# Designing a nanobody against a SiaC family protein

A methionine sits on a strand just past a short loop, offering a flexible, greasy side chain to anything that docks there. It belongs to our target, a SiaC family regulatory phosphoprotein domain-containing protein from Ekhidna. All structures and outcomes here are computed, and none is measured.

Target: MSENEDVIPSVRFNPSTGLLKIEGRSAMRDVQDFYLPIIEQVKNTTVPTFIVEIKLEHFDTGTMKCLFLLMKELKEKQAMGAMIMVRWFSEAGDEDHRELGEDLESRSDLKFNYVSK

Starting nanobody: DVQLVESGGGLVQAGGSLRLSCAASGFTFGDHMMYWGRQAPGKGREWVSGINDNGDDTAYASSVKGRFTISRDNAKNTLYLQMNNLKPEDTALYYCVKAQITFDRETDDTDVEYYWGQGTQVTVSS

Predicted structure:
Amino acid sequence: MSENEDVIPSVRFNPSTGLLKIEGRSAMRDVQDFYLPIIEQVKNTTVPTFIVEIKLEHFDTGTMKCLFLLMKELKEKQAMGAMIMVRWFSEAGDEDHRELGEDLESRSDLKFNYVSK
Amino acid sequence: DVQLVESGGGLVQAGGSLRLSCAASGFTFGDHMMYWGRQAPGKGREWVSGINDNGDDTAYASSVKGRFTISRDNAKNTLYLQMNNLKPEDTALYYCVKAQITFDRETDDTDVEYYWGQGTQVTVSS
């Protein structure tokens, strides 16, 4: 049983440019402990544009909930006057993964750019 | 060579208006996000406003929202900033800024670099 094996993605945020990169695999038990500090950094950053790249090969339901919380924060930034560019990465032909991005886009009322690898 | 040449600055009384222009050359203007930045005396640079490539999405710092309007004319390679109801705290050197966003397919990396013009001085007297 692999219940204690967390897979943690790479996260890079540059508050000077508003560039946030989340990539790899994301499956962990205490998912909010990982993502909430990142969301707080975004909340505390003032830039004219946020560029957010989501390059997650695999992620669990808990990660999806945290991504929605991140999108809500980005929507708040948009309401305060920032431009938001979300780039959702999926492998070519992986329609299920792309559909997860489309579901998140629809729920967040943001526009995503879809990037096929 | 990226060239960004600002104009339209000057001395104006509080409550007044100015329109800044930025003539751009050396790149495909209509393909890039553009910004206005400013630097007040003795202060660091700060972002003022941004606009996407076709002009349908804009951003403003909270201190200028509702008073300043960014716009662009891609046929003339020109960026504009209409500044209304100017305040003494708006006194600054105003810069046209081009964002270079690079999406490298081989390294799968993204990089952001900013090119700043020479600036045009705006001075608001009380």
């Amino acid at each position: 049983m692999s219940e204690n094996e967390d897979v943690i993605p790479s996260v890079r945020f540059n508050p000077s440019t508003g560039l946030l990169k989340i990539e790899g695999r994301s499956a962990m038990r205490d998912v909010q402990d990982f993502y909430l500090p990142i969301i707080e950094q975004v909340k505390n950053t003032t830039v004219p544009t946020f560029i957010v790249e989501i390059k997650l090969e695999h992620f669990d339901t808990g990660t999806m909930k945290c991504l929605f919380l991140l999108m809500k924060e980005l929507k708040e930034k948009q309401a305060m006057g920032a431009m938001i560019m979300v780039r959702w990465f999926s492998e070519a032909g992986d329609e299920d993964h792309r559909e997860l991005g489309e579901d998140l886009e629809s729920r967040s009322d943001l526009k995503f750019n879809y990037v096929s690898k | 060579d990226v060239q960004l040449v600002e104009s339209g600055g000057g001395l104006v009384q509080a409550g007044g208006s100015l329109r800044l222009s930025c003539a751009a050359s050396g790149f495909t203007f209509g393909d890039h996000m553009m910004y206005w930045g400013r630097q007040a005396p003795g202060k660091g640079r700060e972002w003022v406003s941004g606009i996407n490539d076709n002009g349908d999405d804009t951003a403003y710092a909270s201190s200028v929202k509702g008073r300043f309007t960014i716009s662009r004319d891609n046929a003339k390679n020109t960026l504009y900033l209409q500044m209304n109801n100017l305040k003494p705290e708006d006194t600054a050197l105003y810069y046209c800024v081009k964002a270079q966003i690079t999406f490298d397919r081989e390294t799968d990396d993204t990089d952001v670099e900013y090119y700043w013009g020479q600036g045009t001085q705006v001075t608001v007297s009380s």

Residues are numbered sequentially along each chain, without an antibody numbering scheme. The nanobody initially meets that methionine, Met83, with CDR2, while CDR3 reaches the target's Lys21, Glu53, Lys55, Arg87 and Lys117. Each candidate adds mutations to the best design so far, called the template, and is compared with it.

## 1. What do T58I and D109E do?

Prediction: The pair is beneficial and becomes the template.

In CDR3, Glu109 keeps the salt bridge that aspartate made with the target's Lys21, using a longer side chain. Ile58 in CDR2 only grazes the target's Met83. The binder's Tyr35 gains contact with Met83, while its Tyr60 loses a backbone hydrogen bond to Gly81. These shifts single out neither mutation.

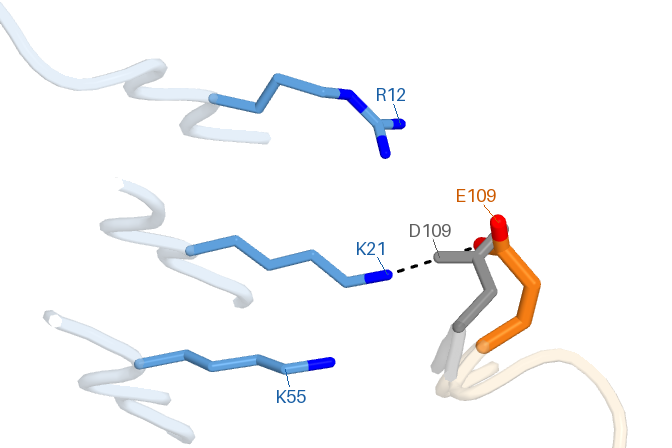
D109E near the target's Arg12, Lys21 and Lys55, with the old side chain gray, the new one orange and target residues blue. Only one of the repeated predictions is pictured each time, with dashes for its possible hydrogen bonds; only those that persist from model to model count as bonds in the text.

## 2. How do D57H and Y114R fare?

Prediction: They score far below the template.

Asp57 in CDR2 had rested against the target's Met83. Tyr114 in CDR3 had lain against Thr17 and Pro48, hydrogen bonding to the backbone of Thr17 and Thr49. The candidate has no reliable docking position, so the new contacts are unknown.

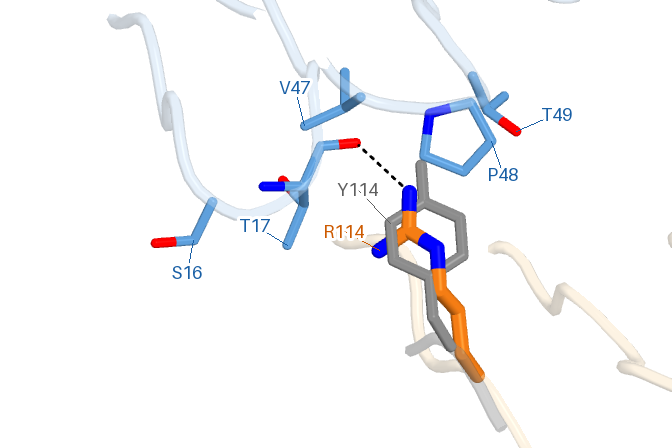
Y114R beside the target's Thr17, Pro48 and Thr49.

## 3. What about A99V with Y114F?

Prediction: This candidate binds worse, and the template stays.

Phe114 keeps the ring against the target's Thr17 and Pro48 but lacks tyrosine's hydroxyl, and the hydrogen bonds disappear. That may be costly in this template. Val99 in CDR3, like alanine, just brushes the target's Thr49.

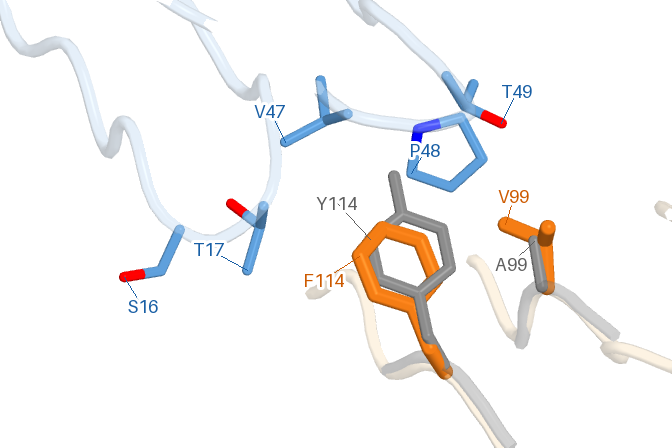
Y114F and A99V with the target's Thr17, Pro48 and Thr49.

## 4. What follows from D57V, I58L, F103L and E109D?

Prediction: Together they severely impair binding.

Two mutations alter CDR2 beside the target's Met83. In CDR3, one shortens the acid paired with Lys21, and another removes the ring that lay on Met85 and Arg87. No dependable pose emerges to separate their effects.

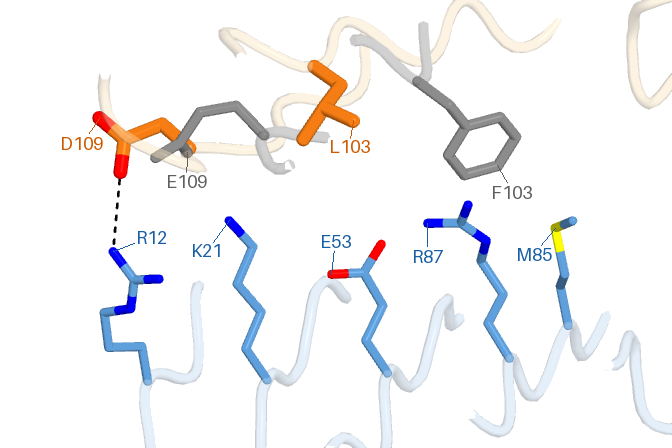
F103L and E109D with the target's Lys21, Met85 and Arg87.

## 5. How do F103Y and Y114H compare?

Prediction: They are strongly deleterious.

Tyr103 leaves the target's Met85 and Arg87 for Phe89, and His114 holds no lasting contact. The binder's Asp108 also ends up near the target's Glu23, a like charge. Both new residues are aromatic, so a ring alone is evidently not enough to preserve the old contacts.

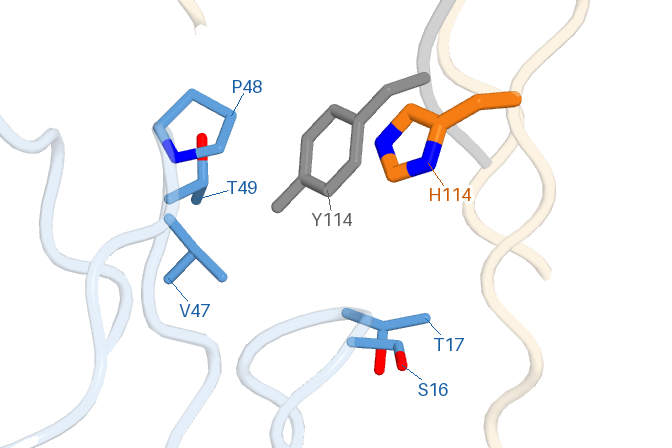
Y114H near the target's Thr17, Pro48 and Thr49.

## 6. Where do N52F and Y114T lead?

Prediction: Binding is much worse.

Asn52 in CDR2 had only skimmed the target's Met83, and phenylalanine adds considerable bulk there. Threonine at 114 has a hydroxyl but far less reach than tyrosine. Without a trustworthy pose, the cause stays open.

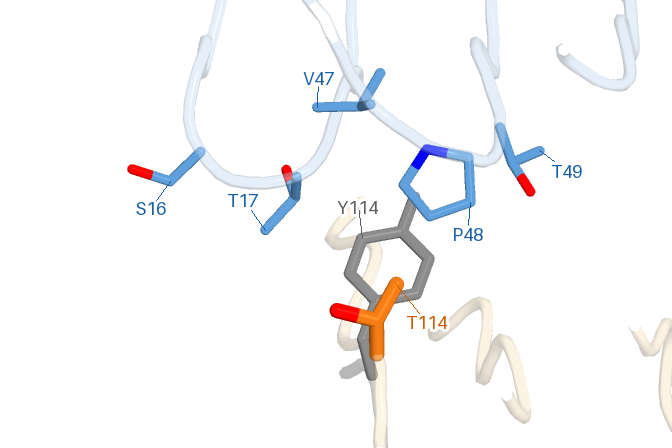
Y114T laid onto the template's pose, by the target's Thr17, Pro48 and Thr49.

## 7. What happens with A59R and Y114L?

Prediction: The candidate falls far below the template.

Arg59 in CDR2 keeps alanine's contact with the target's Gly81 and adds Met83, but the binder's Tyr35 and Asp57 lose Met83. Leu114 retains only Thr17, without hydrogen bonds. The losses plausibly outweigh the gains.

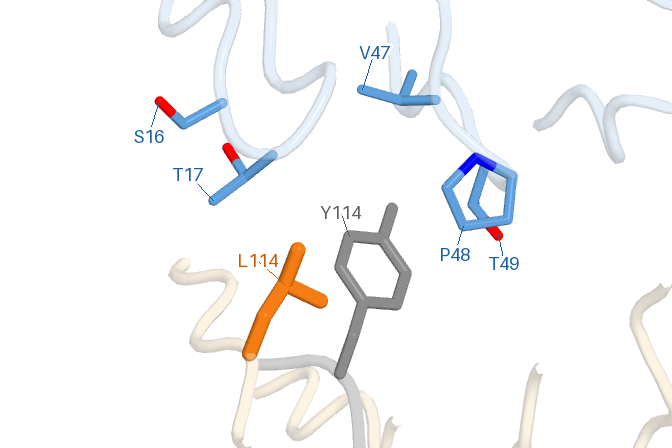
Y114L alongside the target's Thr17, Pro48 and Thr49.

## 8. What comes of Y35L, I51V, F103V and Y114N?

Prediction: The set is highly deleterious.

The binder shifts on the target. Leu35 in CDR1 keeps Pro48 but loses tyrosine's Met83 contact and hydrogen bond to Thr49. Val103 hardly reaches Arg87, Asn114 hardly reaches Thr17, and Val51 in CDR2 remains marginal to Met83. Removing three rings at once probably leaves too little surface engaged.

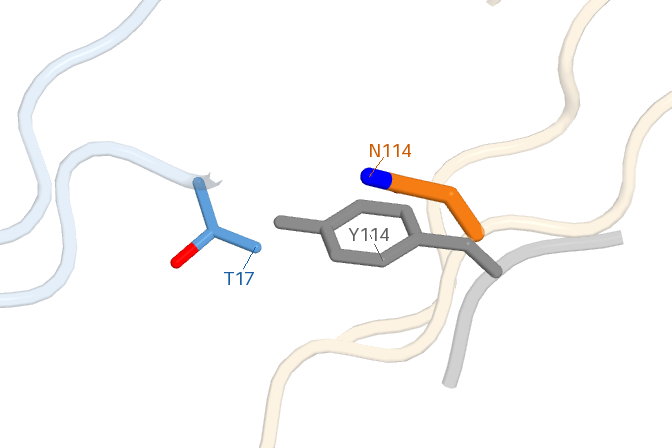
Y114N by the target's Thr17, with the old binder laid onto the new pose.

## 9. What is the effect of G50W and D111T?

Prediction: They improve binding, and both enter the template.

Glycine at CDR2 position 50 had scarcely met the target. Tryptophan now lies against Met83, which the binder's Asp57 releases, and a broad ring suits that pliable, nonpolar side chain. Thr111 in CDR3, like the aspartate before it, makes no stable contact. Trp50 is the likelier contributor, though it is not tested alone.

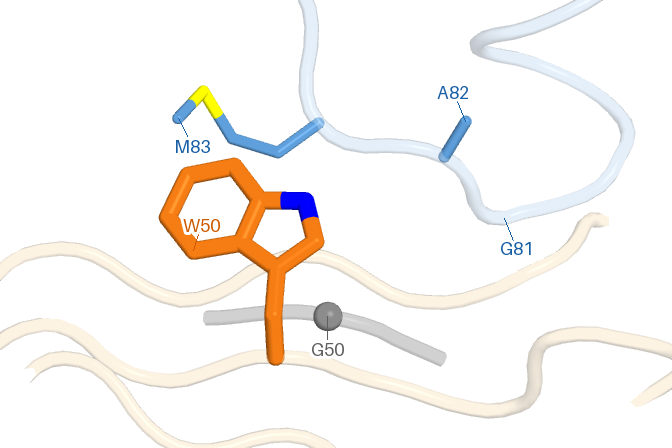
G50W with the target's Gly81, Ala82 and Met83.

## 10. How does F103R do with Y114L?

Prediction: The pair scores far lower.

Phe103 had covered the target's Ile51, Met85 and Arg87. Arginine keeps only Arg87, placing positive charge beside positive charge, which is probably unfavorable. Leu114 again holds only Thr17, and the binder's Asp108 loses its salt bridge to Lys55.

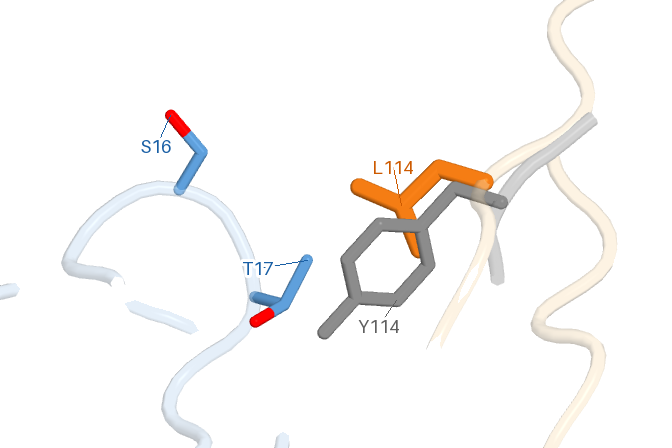
Y114L near the target's Ser16 and Thr17, with the old binder laid onto the new pose.

## 11. What do A99V, R105N, V112L and Y114N bring?

Prediction: These four CDR3 mutations are beneficial together and form the new template.

Val112 had reached only the target's Thr17, whereas leucine extends to Gly18, Leu19 and Ile51. Asn105 keeps arginine's backbone hydrogen bond to Lys117, and Val99 has no persistent contact. Asn114 gives up tyrosine's packing and hydrogen bonds, so that tyrosine is dispensable in this setting. Leu112 may compensate, as may the binder's Trp50, which gains Pro48 and a hydrogen bond to the Gly81 backbone.

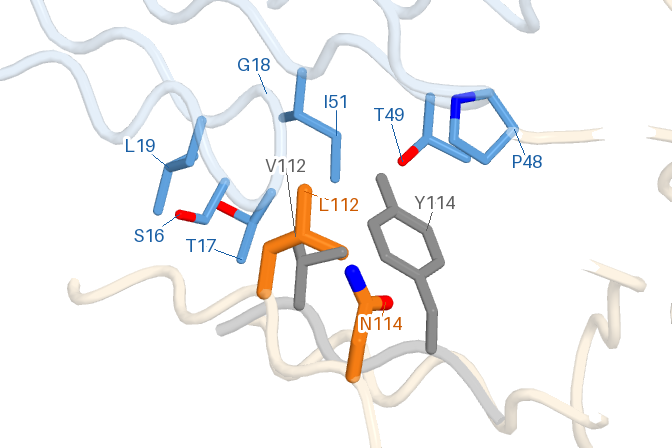
V112L and Y114N with the target's Thr17, Gly18, Leu19 and Ile51.

## 12. What about D108P and T110I?

Prediction: Binding is greatly impaired, so the template stands.

In CDR3, proline erases Asp108's salt bridges with the target's Lys55 and Lys117. Ile110 keeps the backbone hydrogen bond to Lys21 and meets Leu19, Ile51 and Arg87, but cannot make threonine's hydrogen bond to Glu53. The binder's Phe103 also lets go of Met85 and Arg87. Added nonpolar contact seems a poor trade here.

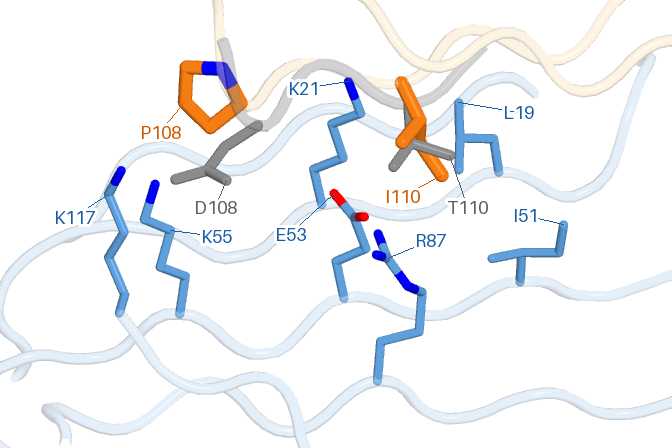
T110I and D108P among the target's Lys21, Glu53, Lys55 and Lys117.

## 13. How do M33W, N105R, D108L and L112V fare?

Prediction: They score below the template.

Leu108 cannot form salt bridges with the target's Lys55 and Lys117, and Val112 withdraws from Gly18 and Ile51. Arg105 makes no steady contact, while Trp33 in CDR1 trades Thr49 for Met83. Lost charge pairing and reduced packing are both plausible causes.

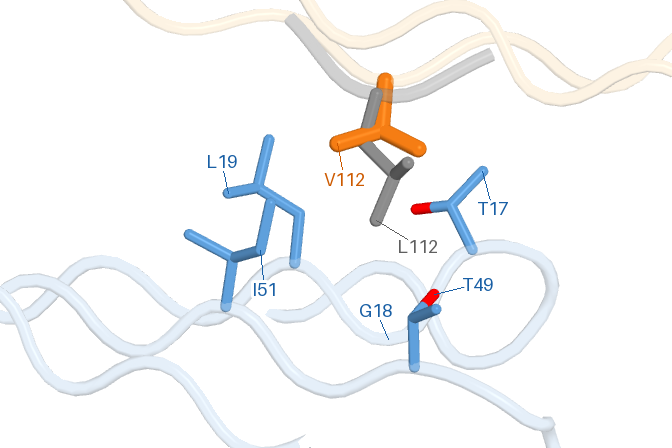
L112V with the target's Thr17, Gly18, Leu19 and Ile51.

## 14. What results from Y35E, F103D, N105Q and T110N?

Prediction: The combination is severely deleterious.

Acids replace the rings that lay on the target's Pro48 and on Met85 and Arg87. The other mutations alter residues hydrogen bonded to Lys117, Lys21 and Glu53. Aspartate might in principle pair with Arg87, but no credible pose is found.

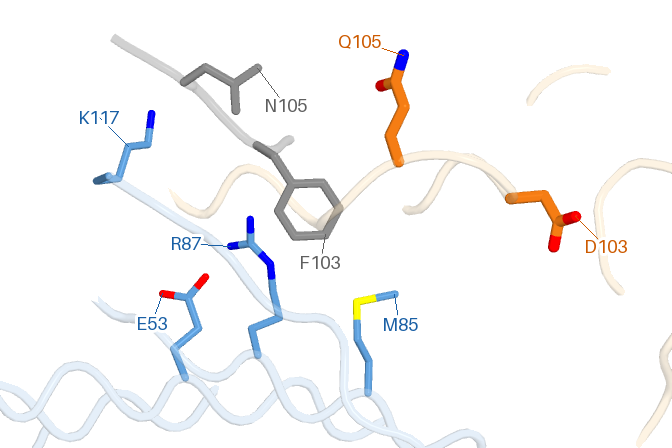
F103D and N105Q laid onto the template's pose, near the target's Met85, Arg87 and Lys117.

## 15. What do F103L and T110Q do?

Prediction: The candidate binds far worse and is not kept.

The nanobody docks differently. Leu103 loses the target's Met85 and Arg87, while Gln110 hydrogen bonds to Lys21 but abandons Glu53. Neither keeps its predecessor's role, suggesting that shape matters as well as polarity.

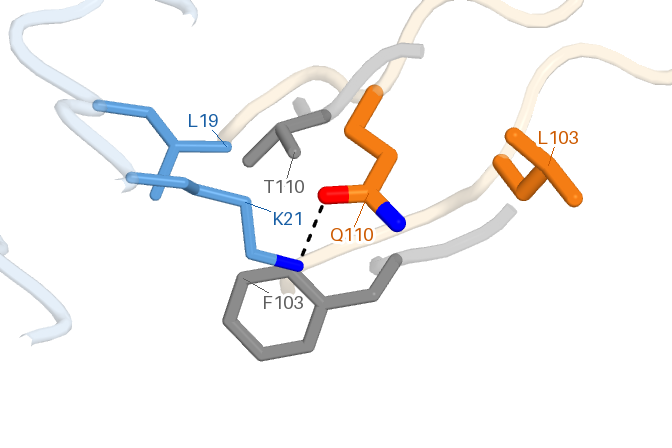
T110Q and F103L with the target's Leu19 and Lys21, the old binder laid onto the new pose.

## What this target wants

The best design is candidate 11, carrying G50W, T58I, A99V, R105N, D109E, D111T, V112L and Y114N. It is predicted to bind far better than the start, with a confidently modelled interface.

Final nanobody: DVQLVESGGGLVQAGGSLRLSCAASGFTFGDHMMYWGRQAPGKGREWVSWINDNGDDIAYASSVKGRFTISRDNAKNTLYLQMNNLKPEDTALYYCVKVQITFDNETDETTLENYWGQGTQVTVSS

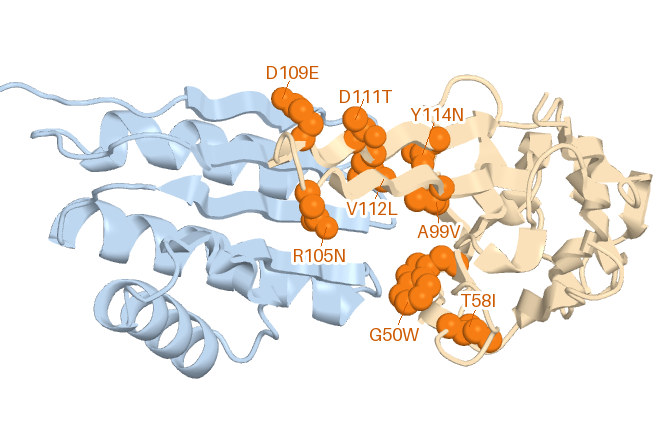
The final complex, with the target pale blue, the binder pale orange and side chains that differ from the start as orange spheres.

The predictions favor aromatic cover around the target's Pro48, Gly81 and Met83, supplied by the binder's Tyr35, Trp47 and Trp50. In CDR3 they favor phenylalanine at 103 against Met85 and Arg87, and leucine at 112 reaching Leu19 and Ile51. The charged part of the site appears to want polar partners: Asp108 for Lys55 and Lys117, Glu109 for Lys21, and Thr110 for Glu53.

They disfavor replacing Phe103, placing positive charge beside the target's Arg87, and exchanging Asp108 or Thr110 for nonpolar residues. The binder's Tyr114 seems worth keeping unless nearby packing, such as that of Leu112, makes up for it. Because every candidate combines mutations, these preferences remain inferences from groups of changes.